The target is the quinol monooxygenase YgiN from Eubacteriales.

Target sequence: MFIVLVRYKCKQGLRENYLKAIKDNKIDEMSRSEEGCIRYEYSFGMEEDELILTEIWRDGEAIDYHKNSEHFARLGELKLQYVESTEFEKYSAEQI

Starting nanobody, numbered sequentially along its chain: QVQLVESGGGLVQAGGSLRLSCAASGSISELEAWGWYRQAPGKERELVAAIGRSPAFTYYADSVKGRFTISRDNAKNTVYLQMNSLKPEDTAVYYCAAVQDDDPFVYWGQGTQVTVSS

This is the structural model for those sequences.
């Protein structure tokens, strides 16, 4: 399985607005409901305007399916509205 | 590694129209979204319009709703901003921006001047 850590640095003061937009568009709900999704969770980082997304996917096909979804397609313009920069970390992993 | 080049700016009278274009080149994998920003003198850069992978997913700032239309041509790696009913308040440098899948960067163009005379 794969772990993807996404660290959003949101535009000043817009972290909560970004999360609200994600929830209002049901992006988190629909991503979490995908057959290959093991985890899709948001948390606030310790830094100001930092939003962390933790994703766990069954395999590479699950990630490809997610990236081709309608709800993923909604995310792109939200990033331009609310996000200053993004950092990604990807790991191949097994639960122990 | 993605270069964005804007064109189509210029001088126009109030009530007129302009169409901006932005072409992407270089190492393009998958452009997730495009945006048009503008910056007037002494003001912060603001997002004016954005479009996702699907043309059904668009954003417009309230100040331009109903007057501006963003569109994309994936075959040409190009985004457009049709600007109608232009006002002097629309005078700014307009910047194209794009985000790419799995890429931490927002890519920016050099900007194109739009000047709307009263």
């Amino acid at each position: 399985m794969f772990i993807v850590l996404v660290r959003y640095k949101c535009k000043q003061g817009l972290r909560e607005n970004y999360l609200k937009a994600i929830k209002d568009n049901k992006i988190d709900e629909m991503s979490r409901s995908e057959e290959g999704c093991i985890r899709y969770e948001y948390s606030f980082g310790m830094e100001e305007d930092e939003l962390i997304l933790t994703e766990i996917w069954r395999d590479g096909e699950a990630i490809d399916y997610h990236k081709n979804s309608e709800h993923f397609a909604r995310l792109g313009e939200l990033k331009l509205q609310y996000v200053e920069s993004t950092e990604f970390e990807k790991y191949s992993a097994e639960q122990i | 590694q993605v270069q964005l080049v804007e064109s189509g700016g210029g001088l126009v009278q109030a009530g007129g129209s302009l169409r901006l274009s932005c072409a992407a080149s270089g190492s393009i994998s998958e452009l997730e979204a495009w945006g048009w920003y503008r910056q007037a003198p002494g003001k912060e850069r603001e997002l004016v319009a954005a479009i996702g992978r699907s043309p059904a997913f668009t954003y417009y700032a309230d100040s331009v709703k109903g007057r501006f239309t963003i569109s994309r041509d994936n075959a040409k790696n190009t985004v457009y901003l049709q600007m109608n009913s232009l006002k002097p308040e629309d005078t700014a440098v307009y910047y194209c921006a794009a985000v790419q899948d799995d890429d931490p960067f927002v890519y920016w163009g050099q900007g194109t001047q739009v000047t709307v005379s009263s």

All structures and binding effects here come from computation, not from experiment.

## W34Y/F57W

We begin with two aromatic swaps in the binder. W34, in CDR1, only grazes the target's L80, while F57, in CDR2, rests against the target's E70, A73 and R74. Predicted affinity decreases. The variant has no reliable modelled placement, so we cannot inspect its contacts or blame either mutation alone.

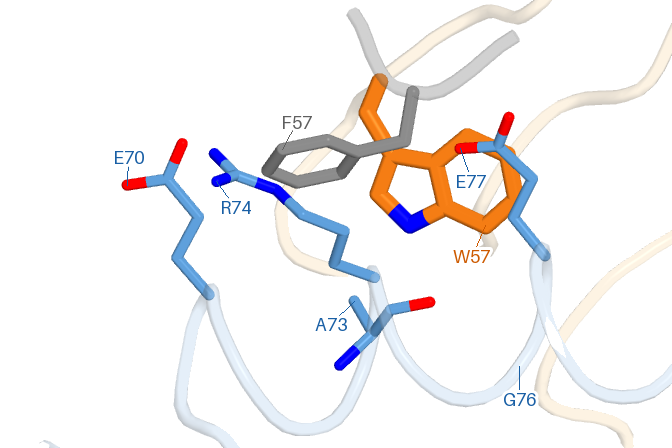
F57W near the target's E70, A73 and R74, with the old side chain gray, the new one orange and target residues blue. Here and below, any dashes link polar atoms that lie close in one sampled model; the text follows the consensus of the predictions, so the two can differ.

## A33N/P104R

The binder's A33, in CDR1, sits against the target's G76 and L80, and P104, in CDR3, brushes the target's S85, T86 and F88. This variant is expected to be a weaker binder. Its position is uncertain; asparagine may crowd a snug spot, or arginine may disturb the loop.

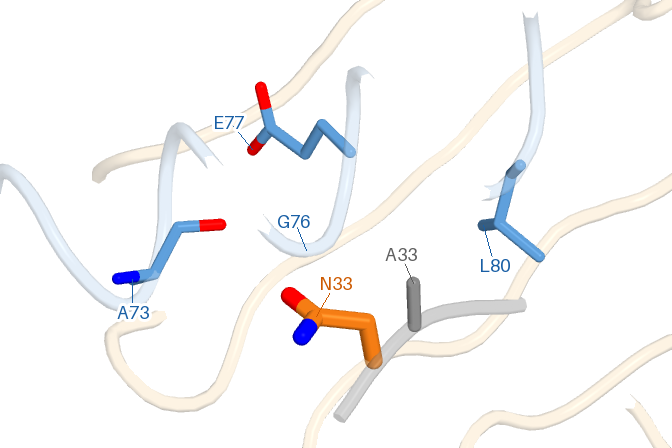
A33N beside the target's G76 and L80.

## P104L

Now P104 changes alone, at its light contact with the target's S85, T86 and F88. Predicted affinity decreases, and no clear binding mode emerges. Proline restricts the backbone, so it may help shape CDR3 in a way leucine cannot.

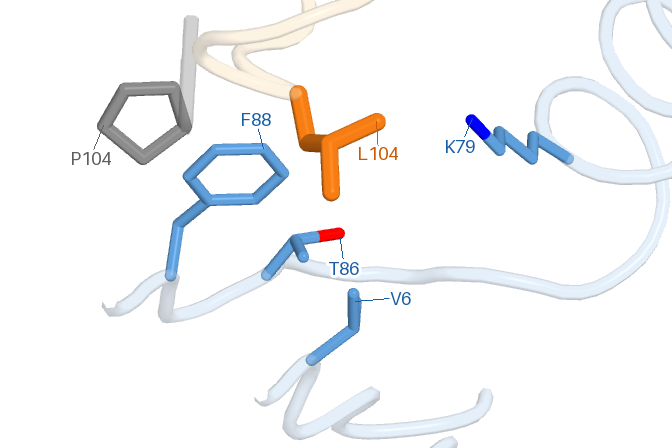
P104L near the target's T86 and F88.

## A33P/F57I

This variant alters the alanine against the target's G76 and L80, and the ring against its E70, A73 and R74. We expect a weaker binder. Without a dependable complex, we cannot separate proline's backbone constraint from the loss of a flat aromatic surface.

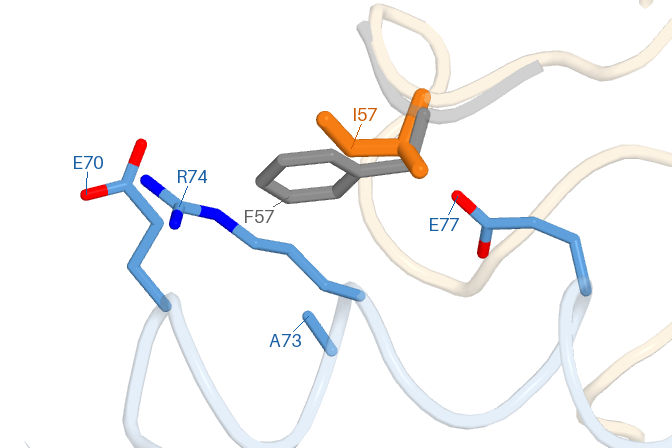
F57I laid onto the earlier design's pose, near the target's E70, A73 and R74.

## Y59R

The binder's Y59, in CDR2, lies against the target's Q81. With arginine there, predicted affinity decreases. The docking is unresolved, but a flexible, charged chain may cover that glutamine less well than a ring does.

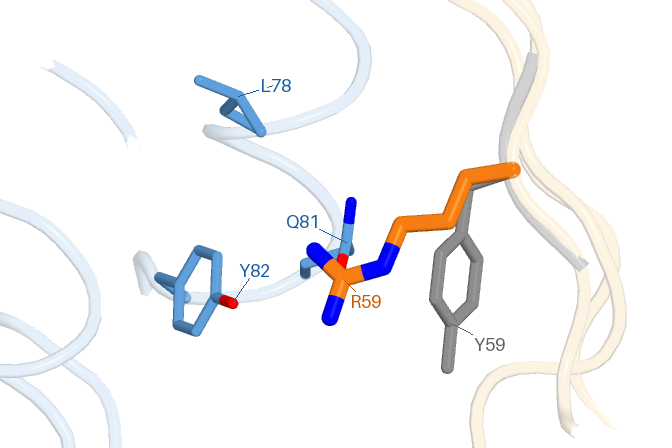
Y59R laid onto the earlier design's pose, near the target's Q81.

## A50S/R53K/F57I

Here three CDR2 residues change. A50 meets the target's E77 and L80. R53 hydrogen-bonds to the backbone of the target's K67 and leans on its F72 and A73, and F57 covers its E70, A73 and R74. The variant is expected to be a weaker binder, with no trustworthy placement. Lysine keeps arginine's charge but not its broad hydrogen-bonding group, which is only one possible cause.

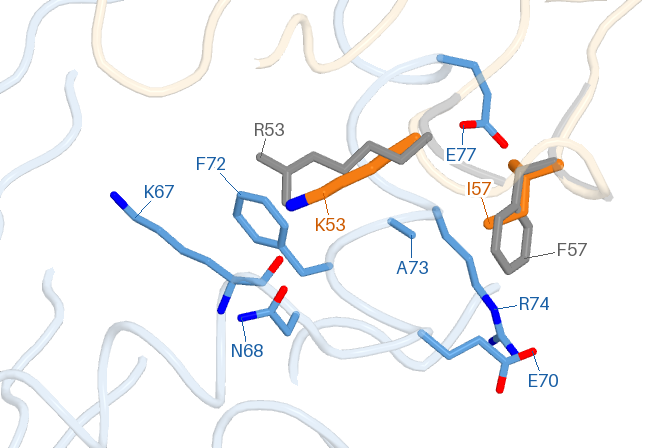
F57I and R53K laid onto the earlier design's pose, near the target's K67, F72, A73 and R74.

## V99Y

V99, in the binder's CDR3, just reaches the target's G76 and L80. Predicted affinity decreases with tyrosine. The ring may be too large for the space, though the model is too uncertain to show that.

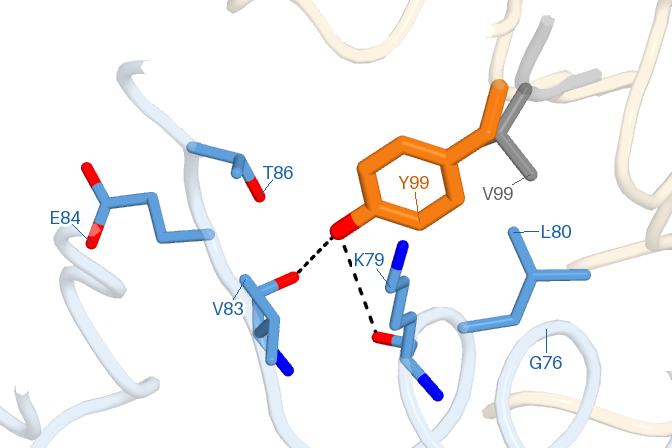
V99Y near the target's G76 and L80.

## F57Q

This time the binder's F57, against the target's E70, A73 and R74, is the only residue mutated. A weaker binder is expected. No firm pose results, but glutamine plausibly lacks the broad nonpolar face that covers the alanine and the stems of its charged neighbors.

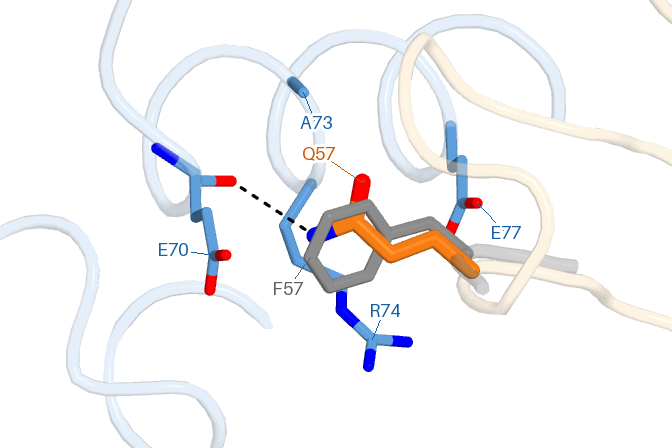
F57Q near the target's E70, A73 and R74.

## F57M/V99K/D101S

We change F57 at that same patch, V99 near the target's G76 and L80, and CDR3's D101, which forms a salt bridge with the target's K67. Predicted affinity decreases. The complex is poorly defined, and the cause could be the lost ring, a charge beside leucine or the missing ion pair. The starting design remains the parent sequence.

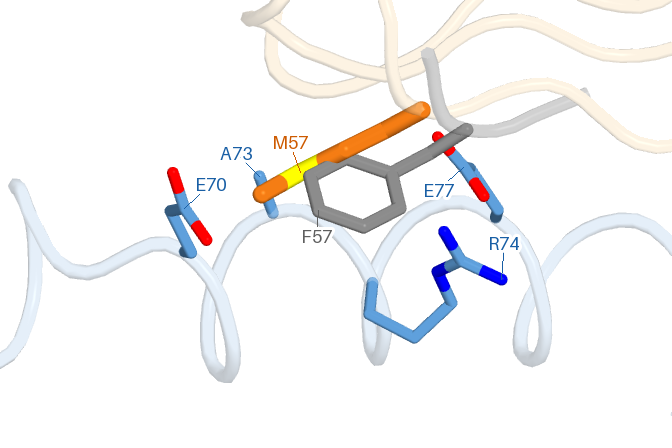
F57M near the target's E70, A73 and R74.

## W34T

The binder's W34, which only grazes the target's L80, becomes the much smaller threonine. This variant is expected to be a stronger binder, and it becomes the parent sequence.

T34 still hardly reaches that leucine, but the binder's V99 now settles against it. Meanwhile the binder's A50 loses the target's L80, and R53 loses the target's F72. Removing bulk probably lets the neighboring loops seat differently.

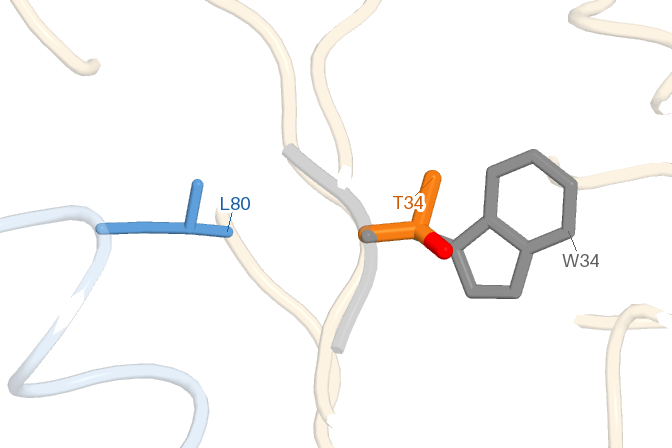
W34T beside the target's L80.

## R53V

In this parent sequence, the binder's R53 hydrogen-bonds to the backbone of the target's K67. Valine brings a large decrease in predicted affinity. No convincing arrangement is found, and the likely reason is that a short nonpolar side chain can neither span the gap nor donate the bond.

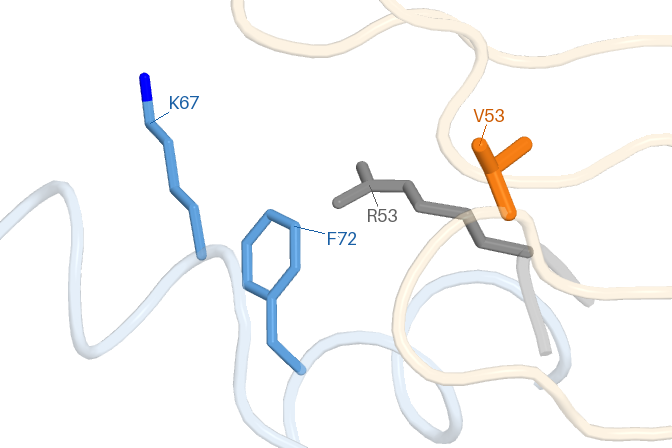
R53V near the target's K67 and F72.

## G52M/Y59F

In CDR2, G52 lightly touches the target's E77, and Y59 lies against the target's Q81. The variant is expected to be a much weaker binder, and its placement is unclear. Methionine may not fit where glycine sat, although the lost tyrosine hydroxyl could also matter.

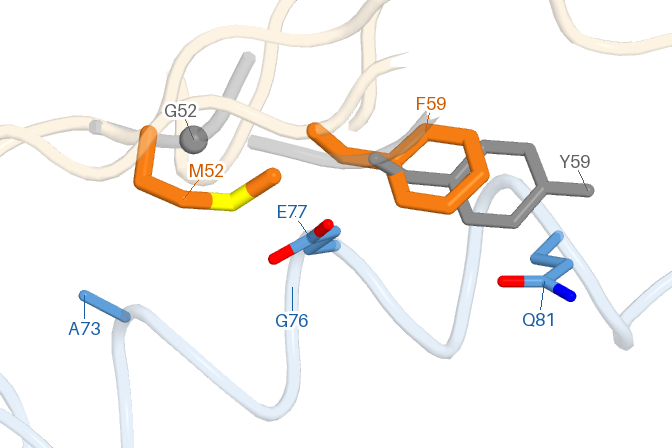
G52M and Y59F near the target's E77 and Q81.

## E32Q/S54I

The binder's E32, in CDR1, touches the target's G76 and K79 and forms a salt bridge with that lysine. S54, in CDR2, skims the target's A73. Predicted affinity increases, and we carry both mutations forward.

Q32 hydrogen-bonds to the target's K79 and lies against its F72 and G76. I54 covers the target's E70 and A73, and the binder's V99 gains the target's G76. The binder's R53 and D101 both lose their links to the target's K67. Better coverage of the helix may outweigh the lost polar contacts, but neither mutation can claim the credit alone.

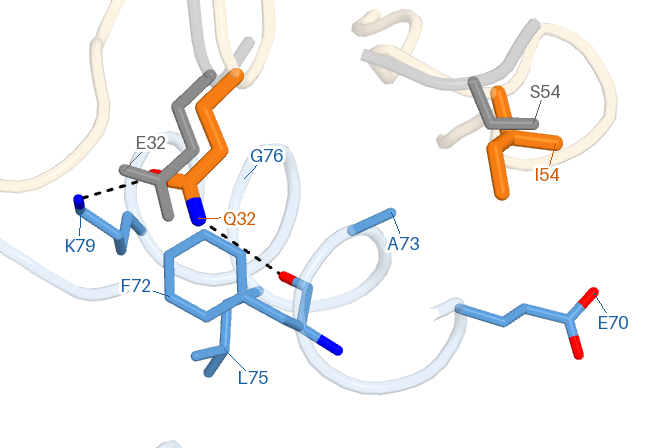
E32Q and S54I near the target's E70, F72, A73, G76 and K79.

## P55G/D101S/P104G

The binder's P55, in CDR2, has no lasting target contact. D101 now rests on the target's F72, and P104 brushes its S85, T86 and F88. We expect a weaker binder than the parent sequence.

S101 keeps the contact with the target's F72, and the binder's G104 and G52 gain backbone hydrogen bonds to the target's T86 and E77, respectively. The binder's F57 loses the target's A73. These contacts do not explain the decline well; trading two prolines for glycines may leave the loops too flexible.

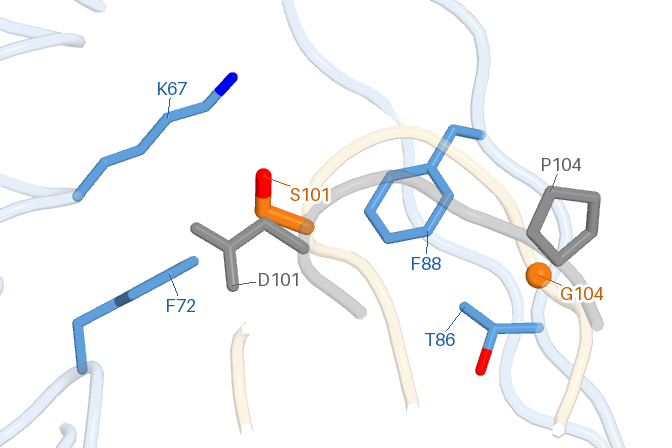
P104G and D101S near the target's K67, F72, T86 and F88.

## G52P

The binder's G52 makes no consistent target contact in the parent sequence. With proline, predicted affinity decreases.

P52 only grazes the target's A73, which the binder's F57 loses. The binder's R53 regains the backbone of the target's K67, and Y59 reaches the target's E77. Together with the methionine variant, this suggests that position 52 needs glycine's small size or backbone freedom.

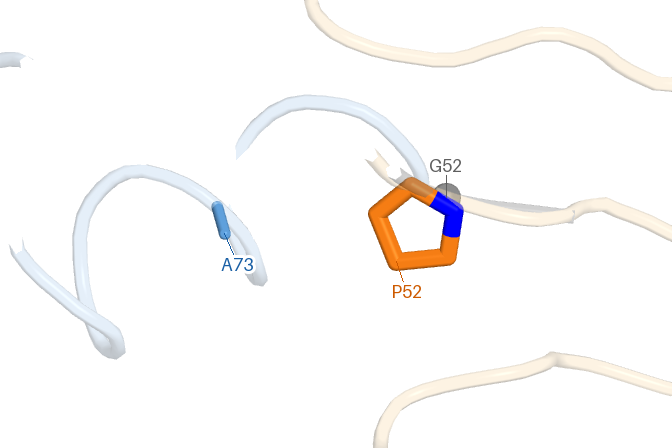
G52P beside the target's A73.

## Y59V

We return to the binder's Y59, against the target's Q81. The valine variant is expected to be a weaker binder.

V59 meets the target's E77 instead, as do the binder's A33, A50 and G52. However, the binder's L47 loses the target's L80, and F57 loses the target's A73. Since arginine and the variant containing phenylalanine also fared worse, tyrosine's particular shape and polarity may suit this edge.

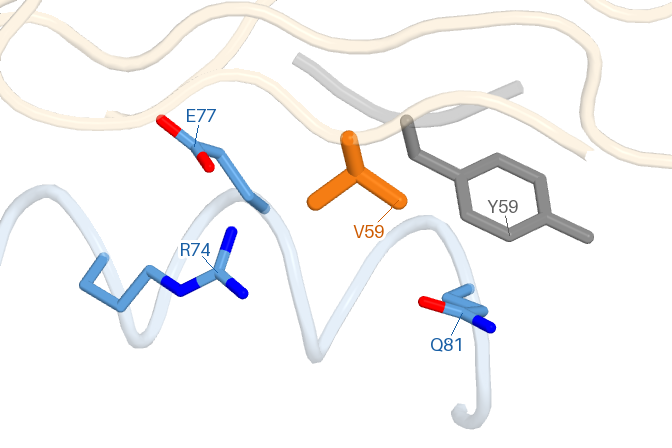
Y59V near the target's E77 and Q81.

## I28T/P55G/D101S

Neither I28, in CDR1, nor P55 holds a regular target contact, and D101 rests on the target's F72. Predicted affinity increases, so this becomes the parent sequence.

T28 stays clear of the target, G55 skims its E70, and S101 touches both its K67 and F72. The binder's A33, A50 and G52 engage the target's E77. In exchange, the binder's A33, Y37 and F57 lose the target's L80, K11 and E70, respectively.

P55G/D101S fared worse when joined to P104G. Keeping P104 may therefore matter, or I28T may help indirectly; this comparison cannot tell us which.

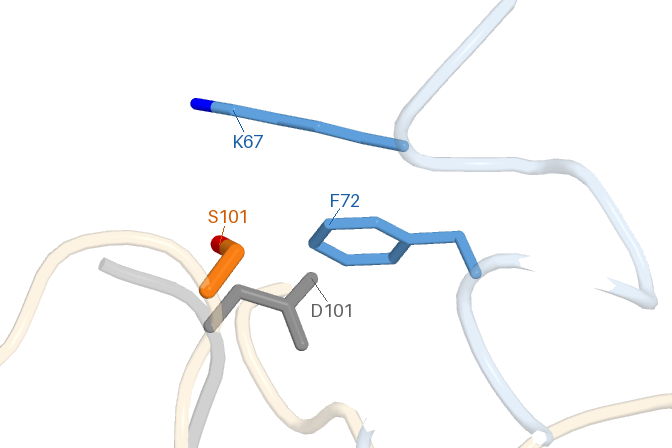
D101S near the target's K67 and F72.

## D102Y

The binder's D102, in CDR3, forms salt bridges with the target's K67 and K90. With tyrosine in its place, the variant is expected to be a stronger binder, and we keep it.

Y102 nestles among the target's V4, E55, I63, K67, F88 and K90, and hydrogen-bonds to E55. Elsewhere, the binder's E30 forms a salt bridge with the target's K67, Y37 contacts the target's L80, and P104 meets the target's F88. Filling this partly nonpolar pocket, with a partner for the hydroxyl, is probably worth more than the old ion pairs.

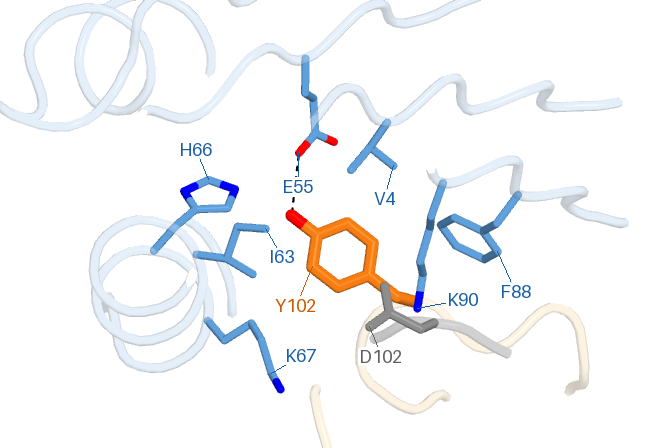
D102Y among the target's V4, E55, I63, K67, F88 and K90.

## Y102S

Now serine replaces the binder's Y102, the ring lodged between the target's strands and its I63 and K67. Predicted affinity decreases, and tyrosine stays.

S102 merely brushes the target's F88, which the binder's P104 loses. New contacts from the binder's Q32 and F105 to the target's K79 apparently do not compensate. A hydroxyl alone seems insufficient without the ring to fill the pocket and reach the target's E55.

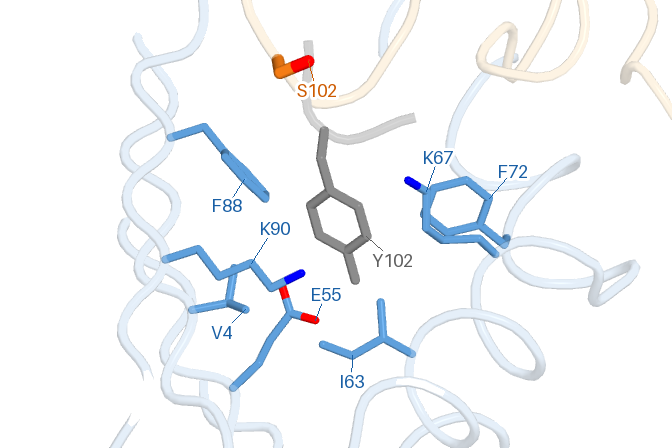
Y102S near the target's V4, E55, I63 and F88.

## What the predictions favor

The best design carries I28T/E32Q/W34T/S54I/P55G/D101S/D102Y. It is expected to be a much stronger binder than the starting nanobody, and its interface is modelled with confidence.

Final sequence: QVQLVESGGGLVQAGGSLRLSCAASGSTSELQATGWYRQAPGKERELVAAIGRIGAFTYYADSVKGRFTISRDNAKNTVYLQMNSLKPEDTAVYYCAAVQSYDPFVYWGQGTQVTVSS

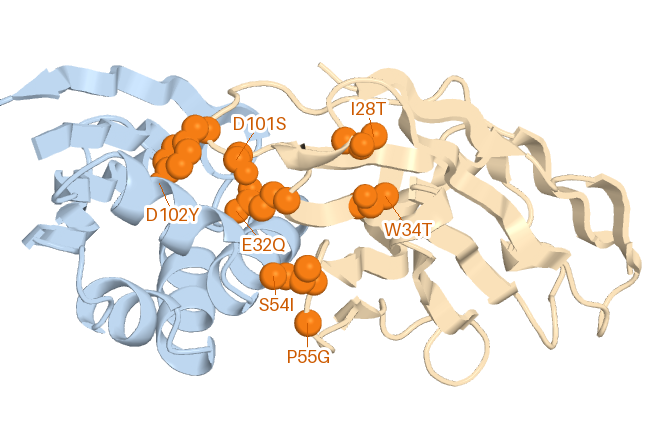
The final complex, with the target pale blue, the binder pale orange and side chains that differ from the start as orange spheres.

The predictions favor tyrosine at binder position 102, filling the pocket around the target's V4, I63 and F88 and bonding to its E55. Facing the target's G76, E77 and L80, they favor compact residues: A33, T34, G52 and V99. At the edges, they keep the binder's F57 against the target's R74, Y59 against its Q81 and P104 against its F88. Framework residues Y37 and L47 also hold the target's L80.

Polar contacts come from the binder's R53, reaching the target's K67 backbone and N68, and from E30, pairing with the same lysine. Neutral Q32 and S101 beside the target's F72, and nonpolar I54 over its residues 68 to 70, also fit, though each arrived with other mutations.

The predictions argue against bulk at binder positions 34, 52 and 99, small side chains at 53 and 102, and replacing F57, Y59 or P104. They also suggest that a salt bridge is worth giving up when a better-fitting side chain can take its place.